The starting design is an 83-residue minibinder that rests mainly with its second strand and second helix against a largely helical site on its target, a reverse transcriptase zinc-binding domain-containing protein from Salix.

Target sequence: MHLCWFKFHIPRHAFILWLAIKGRLRTMDRMYDHEGPRICNLCSLEDETHEHLFFNCRFSHEVWAWLTSKHQTPWPNYRWPDLIQWGAVTYKSKSLFPSLVARLTLAASVYCIWMERNQRVFKATYRSARRTAEEAHEVLRTYLLGLNIPEAIQDNWFVP

Starting design: SRARLLARIRALAARLERLMNAHSVGPEPAKRVQLIESGGFVQPIFEFNDKVDLIIDDPADEEEILRTADELHDTIDAYNAAR

Structure prediction before any mutation:
Amino acid sequence: MHLCWFKFHIPRHAFILWLAIKGRLRTMDRMYDHEGPRICNLCSLEDETHEHLFFNCRFSHEVWAWLTSKHQTPWPNYRWPDLIQWGAVTYKSKSLFPSLVARLTLAASVYCIWMERNQRVFKATYRSARRTAEEAHEVLRTYLLGLNIPEAIQDNWFVP
Amino acid sequence: SRARLLARIRALAARLERLMNAHSVGPEPAKRVQLIESGGFVQPIFEFNDKVDLIIDDPADEEEILRTADELHDTIDAYNAAR
């Protein structure tokens, strides 16, 4: 699974993405008796399902769109199964910096959306979609700075 | 039985947590796997942060973590279905 496990992946991001790709994330539609609406805690507009969270929800789409635009990663507007298949074909080369950035962006997007959903569900704390996206970007920026990759420096990746 | 399944869930969660902590950098031990039990259902929560990171250098250790996580989720599915 080269979308999850590649040189320079962030292990906690890769683990959550791996669960998402395997359909193992416990969205509301899967965890309770279905005795009522399973309203998404990110948008409060639609039921929470896996395809809603990644990336059809108004909240999660804003996070995803901001990060992919900020990182200049050309992920298409596909439904999750087609998006994952497209990414697996497109980014099978692990040696190119744009491929690294694209894969890190997917994993970070899934991770930060899932973590915010859990914070809202279990801890009643809330961050905006913009704040969620900016914090995920800062994690990736700081991580890439630590790797000392010349392409990241030359491409102004480290601009706040 | 549901009681046997729940005991196994708890054992697998504890094992997964120990495996993750054995391959971590930062102040330890950290609580990484939390089980939420509500309404006859179980949901796992995995907690990570920037100060405690998971580092896996050996493919065998990665495989063991992933296998344990798969078994945990399978056992949770069986428990929740048996409600």
């Amino acid at each position: 699974m080269h979308l999850c496990w590649f040189k320079f992946h962030i292990p906690r991001h890769a683990f959550i993405l791996w669960l998402a790709i395997k359909g193992r994330l416990r969205t509301m539609d899967r965890m309770y008796d279905h005795e009522g609406p399973r309203i998404c805690n990110l948008c409060s507009l639609e039921d929470e399902t896996h395809e809603h969270l990644f990336f059809n929800c108004r909240f999660s789409h804003e996070v995803w769109a901001w990060l992919t635009s900020k990182h200049q990663t050309p992920w298409p507007n596909y439904r999750w199964p087609d998006l994952i298949q497209w990414g697996a074909v497109t980014y099978k080369s692990k040696s190119l910096f744009p491929s690294l950035v694209a894969r890190l962006t997917l994993a970070a997007s899934v991770y930060c959306i899932w973590m915010e959903r859990n914070q809202r569900v279990f801890k009643a704390t809330y961050r905006s979609a913009r704040r969620t996206a900016e914090e995920a970007h800062e994690v990736l920026r700081t991580y890439l700075l630590g790797l000392n990759i010349p392409e990241a420096i030359q491409d102004n990746w480290f601009v706040p | 039985s549901r009681a046997r399944l729940l005991a196994r869930i708890r054992a697998l969660a504890a094992r997964l947590e120990r495996l993750m902590n054995a391959h971590s950098v930062g102040p330890e031990p950290a609580k990484r796997v939390q089980l939420i039990e509500s309404g006859g259902f179980v949901q796992p929560i995995f907690e990570f942060n920037d100060k405690v990171d998971l580092i896996i250098d050996d493919p065998a250790d990665e495989e063991e973590i992933l296998r344990t996580a798969d078994e945990l989720h399978d056992t949770i599915d069986a428990y929740n279905a048996a409600r």

All structures and binding changes here are computed, not measured. Binder F46, F48, L66 and A69 cover a hydrophobic patch around target F15 and W18. Nearby, binder D50 and D53 pair with target R12, while binder D70, D74 and D77 meet the basic cluster of target K22, R24 and R26. Each mutant is built on the best design so far, the current lead.

S38->T and F41->V, when placed in the starting design, shift predicted binding very unfavorably. Binder S38, on the first strand, has no lasting contact, but F41, on the second, lies against target Y32 and D33. The mutant has no reliable placement on the target. Valine may be too short to stand in for the ring, though the two replacements cannot be judged separately.

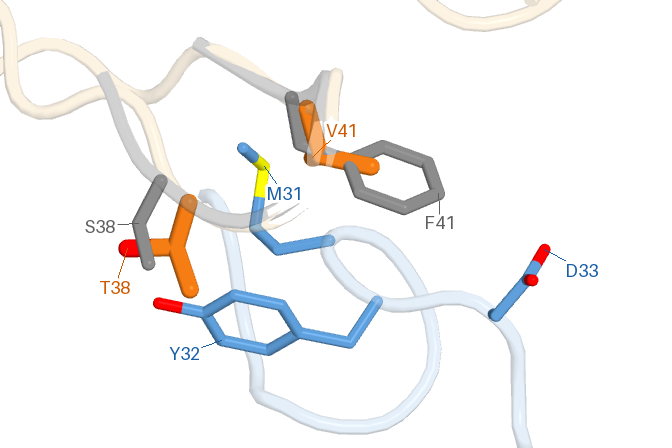
F41->V and S38->T are overlaid on the starting pose near target M31, Y32 and D33, with old side chains gray, new ones orange and target residues blue. Dashes in these pictures mark polar contacts in a single prediction; the description keeps to bonds found in a majority of the models.

The mutant with H73->Q and D74->N is expected to bind far more weakly than the current lead. On the second helix, binder H73 touches target L19 and R24, and binder D74 forms a salt bridge with that arginine. Asparagine keeps the size of aspartate but drops its charge, which may help explain why no convincing complex emerges.

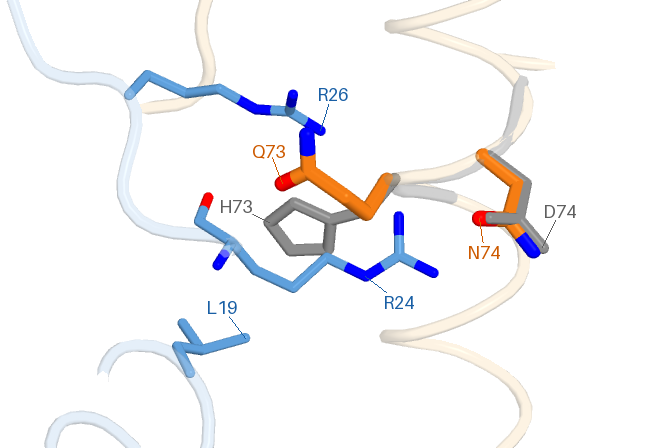
H73->Q and D74->N are overlaid on the starting pose beside target L19, R24 and R26.

The expected effect of I36->F, F46->Y and D77->Q on affinity is detrimental. Binder position 36, on the first strand, loses target F122, and position 77, on the second helix, loses its salt bridges to target R24 and R26. The second-strand ring at 46 trades target F15 and L19 for W5 and W18. The whole binder sits differently, so these changes need not be local effects.

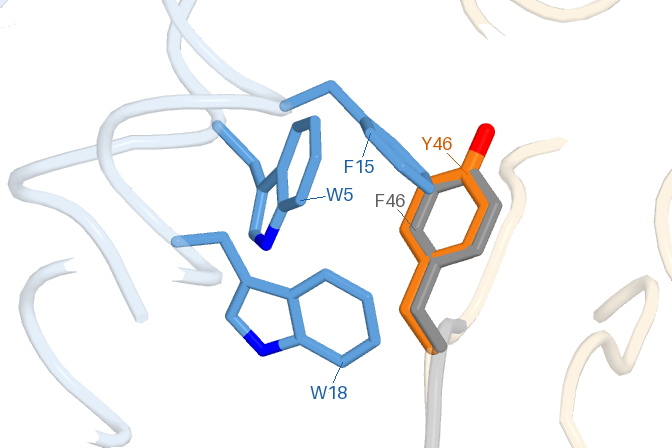
F46->Y appears with target W5, F15 and W18, the old binder superposed on the new pose.

Placing Q43->E, L66->Y and H73->L in the current lead shifts predicted binding favorably. On the second helix, Y66 keeps leucine's contacts with target W5, F15 and W18, and adds hydrogen bonds to W5 and the backbone of F15. Tyrosine plausibly suits this site because it offers both a broad face and a polar tip. Binder L73 gives up target L19 but gains a backbone hydrogen bond to target R24. On the second strand, E43 keeps target R26 while losing M31 and F122. Elsewhere, binder P44 meets target R26, and binder E62 leaves target W5 to hydrogen-bond with H9. No replacement can be credited alone, and all three carry forward.

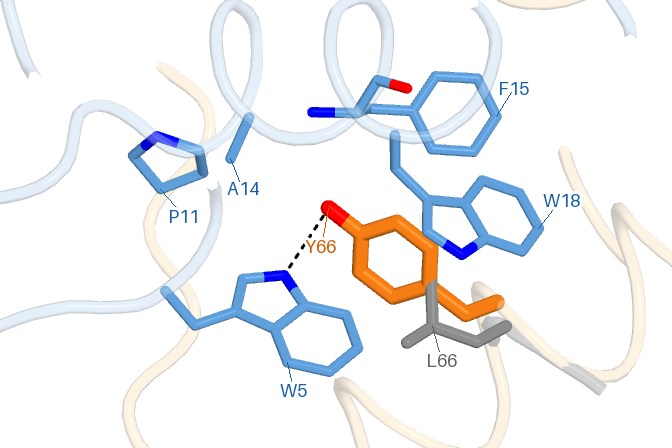
L66->Y is shown among target W5, P11, A14, F15 and W18.

The mutant with I45->N, L73->E and D74->A is expected to bind far more weakly than the current lead. Before the change, binder I45 on the second strand contacts target F122, while binder L73 and D74 hold target R24 through packing and charge. Afterward, the binding geometry is uncertain. A new acid at 73 apparently cannot make up for what this combination removes.

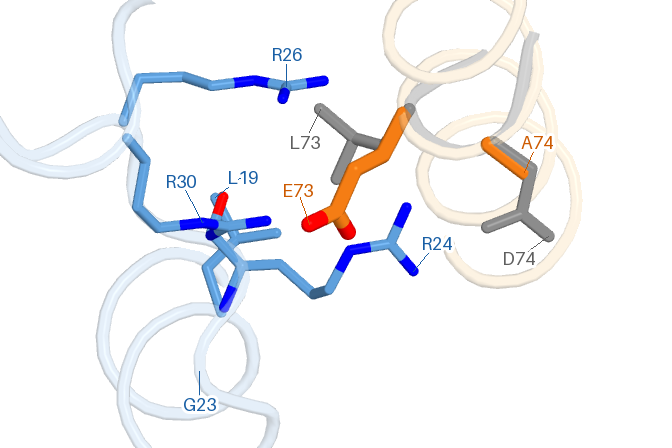
L73->E and D74->A are mapped onto the lead's pose with target L19, G23, R24, R26 and R30.

For F41->A, E47->R and F48->H, the modelled effect on affinity is severely detrimental. All three lie on the second strand. Alanine removes the ring beside target Y32, arginine puts a like charge where binder E47 pairs with target K123, and histidine offers a smaller, more polar ring to target R12, F15, I16 and Y111. Any of these could account for the lack of a dependable pose.

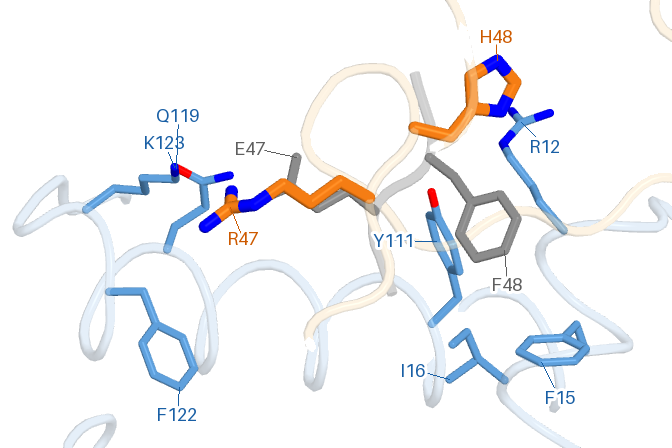
F48->H and E47->R are mapped onto the lead's pose with target R12, F15, I16, Y111, Q119, F122 and K123.

F46->M, Y66->M and D70->W, introduced into the current lead, move computed binding sharply downward. The methionines remove binder rings that touch target F15, along with the hydrogen-bonding hydroxyl at 66. On the second helix, tryptophan cannot reproduce the salt bridges from binder D70 to target K22 and R24. No clear docking arrangement results, suggesting that hydrophobicity alone does not satisfy this surface.

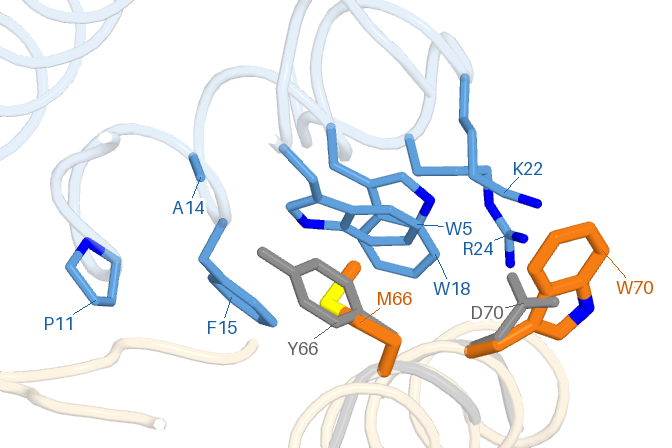
Y66->M and D70->W are set on the lead's pose among target W5, P11, A14, F15, W18, K22 and R24.

The mutant with G39->F, I76->Y and D77->F is predicted to show much weaker binding than the current lead. Binder G39 is a loop residue with no regular partner, and I76, on the second helix, only grazes target R26. Binder D77, however, pairs with target R24 and R26. The new contacts are unresolved, but trading that charge for bulk is a plausible cost.

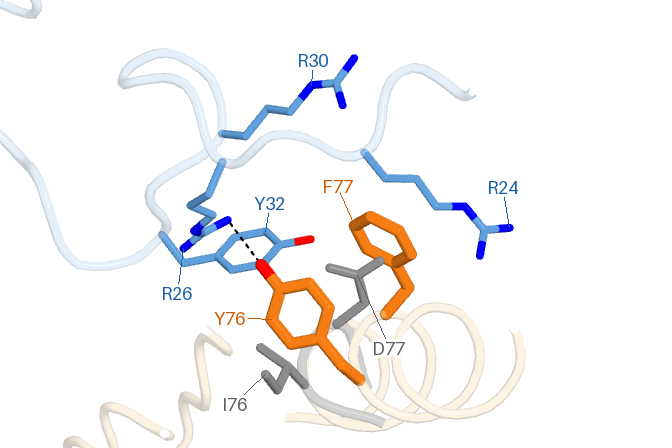
D77->F and I76->Y appear beside target R24, R26, R30 and Y32.

The predicted effect of P44->R, Y66->F and I76->Q on affinity is strongly detrimental. Phenylalanine keeps the ring at binder position 66 but has no hydroxyl for hydrogen bonding near target W5 and F15. Meanwhile, arginine replaces a second-strand proline that touches target R26, inviting repulsion, and position 76 turns polar beside the same residue. The mutant cannot be placed with confidence, and the hydroxyl's own contribution is not isolated.

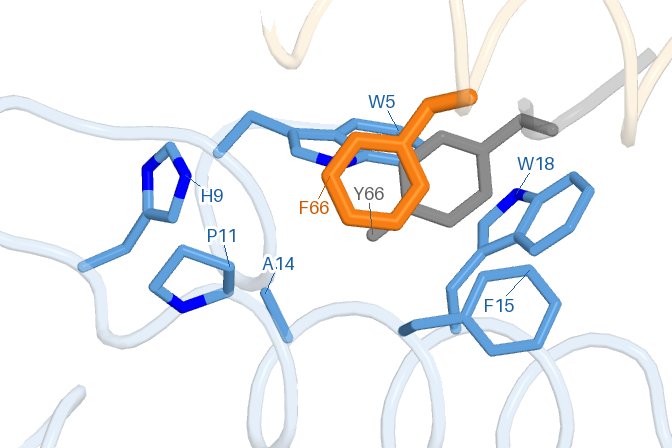
Y66->F is shown with target W5, H9, P11, A14, F15 and W18.

Putting F41->L, I45->E and I76->H into the current lead shifts modelled binding very unfavorably. The binder loses its aromatic partner for target Y32, acquires a charge where it contacts target F122, and alters its slight contact with target R26. No trustworthy pose is found. As with valine and alanine, the result is consistent with position 41 preferring a ring.

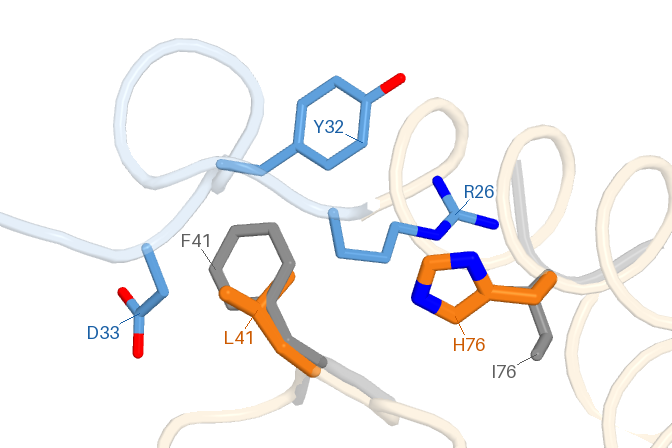
F41->L and I76->H are overlaid on the lead's pose near target R26, Y32 and D33.

The mutant with G39->R, F41->K and Y66->G is predicted to bind far less tightly than the current lead. Glycine at 66 removes the whole side chain lying against target W5, F15 and W18, while the other replacements bring positive charge toward an arginine-rich site and take away the ring beside target Y32. Both lost packing and repulsion may contribute to its poorly defined position.

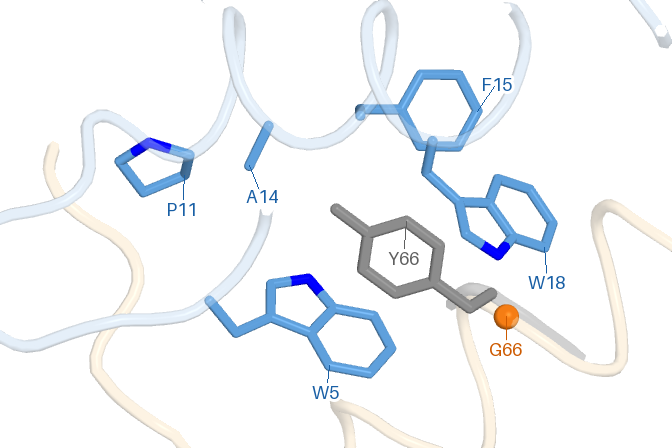
Y66->G is set on the lead's pose among target W5, P11, A14, F15 and W18.

For P44->Q, E47->G and D70->S, the expected effect on affinity is highly detrimental. Binder Q44, G47 and S70 only brush target R26, M115 and W18, respectively. The salt bridges from position 47 to target K123, and from 70 to target K22 and R24, disappear. Binder E43 also loses target R26, and binder F48 loses target I16. Removing two acids probably contributes to this general loosening.

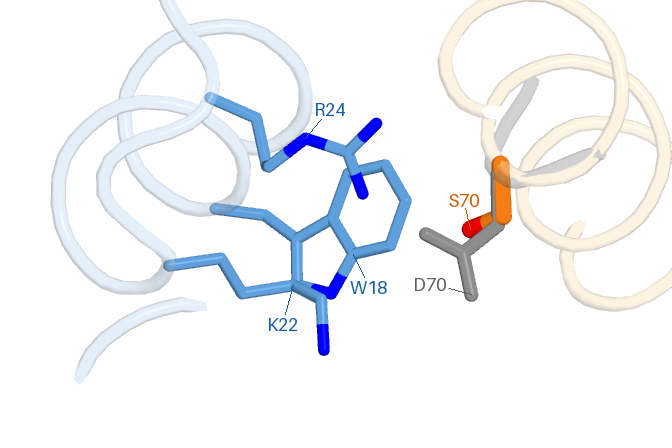
D70->S appears with target W18, K22 and R24.

M20->F, L54->A and L73->K, when placed in the current lead, greatly weaken predicted binding. Binder M20, on the first helix, touches target F15, and binder L54, in a loop, touches target P11. One grows and the other shrinks, while lysine at 73 sets a positive charge beside target R24. Repulsion is a reasonable suspect, but there is no reliable complex in which to check it.

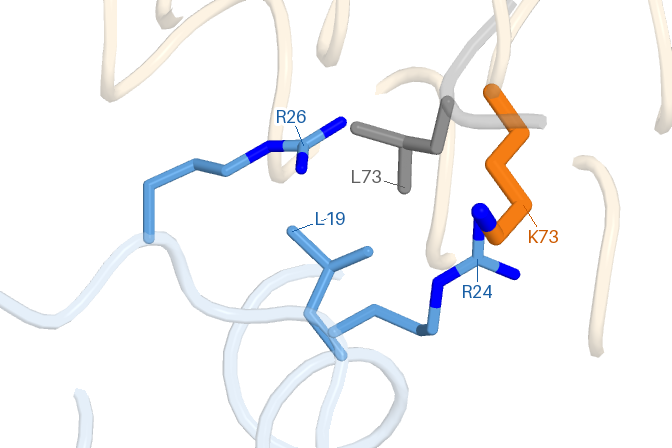
L73->K is mapped onto the lead's pose beside target L19, R24 and R26.

The mutant with F41->Y, I45->Q and D70->E is expected to bind far more strongly than the current lead. Binder Y41 keeps a ring against target Y32, though it loses D33, and binder Q45 contacts target R26 instead of F122. The longer acid at 70 retains target W18 and the salt bridge to K22 but releases R24. Elsewhere, binder I36 takes over from P44 against target R26, and binder E43 gains a salt bridge to target R30. The benefit may come from this rearrangement, which preserves both ring and charge. All three replacements join the current lead.

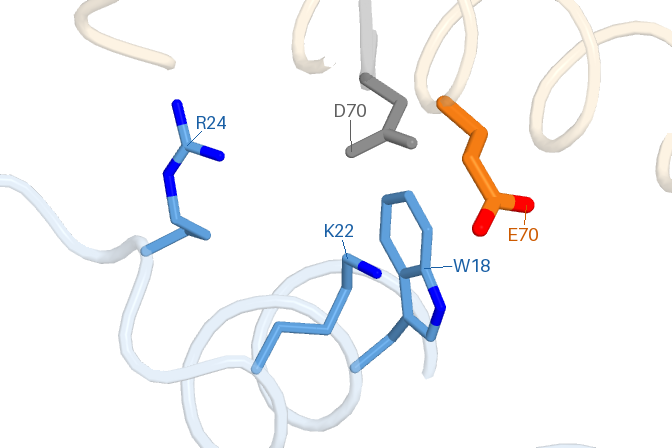
D70->E appears with target W18, K22 and R24.

The computed effect of R15->E and K31->F on affinity is beneficial. Neither original binder residue has a persistent target contact. On the first strand, F31 now reaches target F15, whereas binder E15, on the first helix, still has no partner. Binder E43 gains target Y32 and binder D50 gains target Y111, while binder L54 loses target P11. The new ring is the more direct explanation, although reduced positive charge could also suit this basic site. Both replacements are kept.

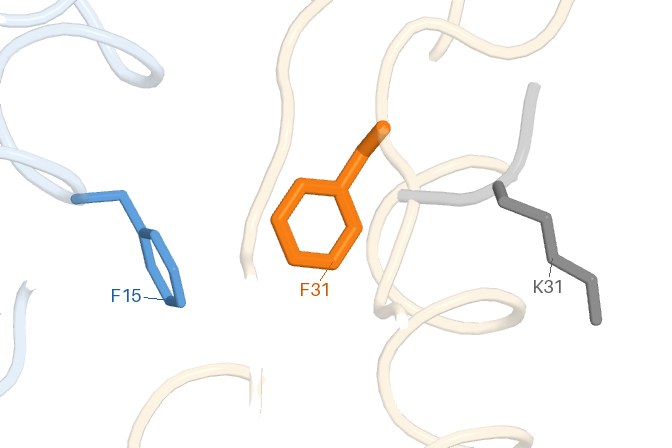
K31->F appears beside target F15, the old binder superposed on the new pose.

This mutant is the best design overall, with a confidently modelled interface and far better predicted binding than the start. It carries R15->E, K31->F, F41->Y, Q43->E, I45->Q, L66->Y, D70->E and H73->L.

Final design: SRARLLARIRALAAELERLMNAHSVGPEPAFRVQLIESGGYVEPQFEFNDKVDLIIDDPADEEEIYRTAEELLDTIDAYNAAR

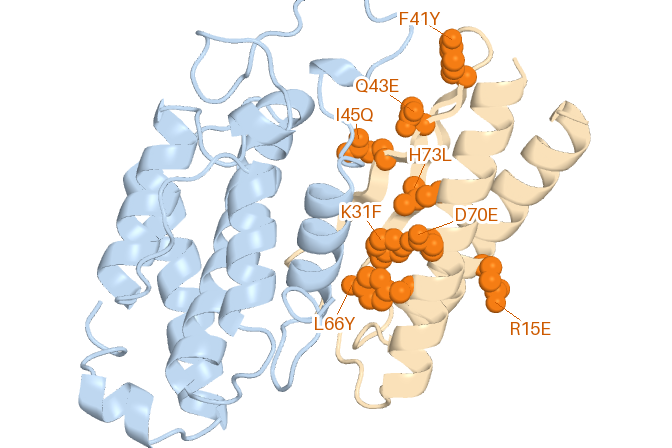
The whole final complex shows the target in pale blue and the binder in pale orange, with side chains that differ from the start as orange spheres.

The predictions favor an aromatic center with an acidic rim, although every positional preference is inferred from replacements made in groups. Target F15 is best surrounded by binder M20, F31, F46, F48 and A69, with tyrosine at 66 supplying both packing and hydrogen bonds. An aromatic ring at binder position 41 suits target Y32, and leucine at 73 fits against target W18, K22 and R24. Around the rim, acids at binder positions 43, 50, 70 and 77 pair with target R30, R12, K22 and R24, respectively. The predictions disfavor combinations that remove the ring at 41, replace the tyrosine at 66, strip the charge from 70 or 77, or bring lysine or arginine close to the target's own basic residues.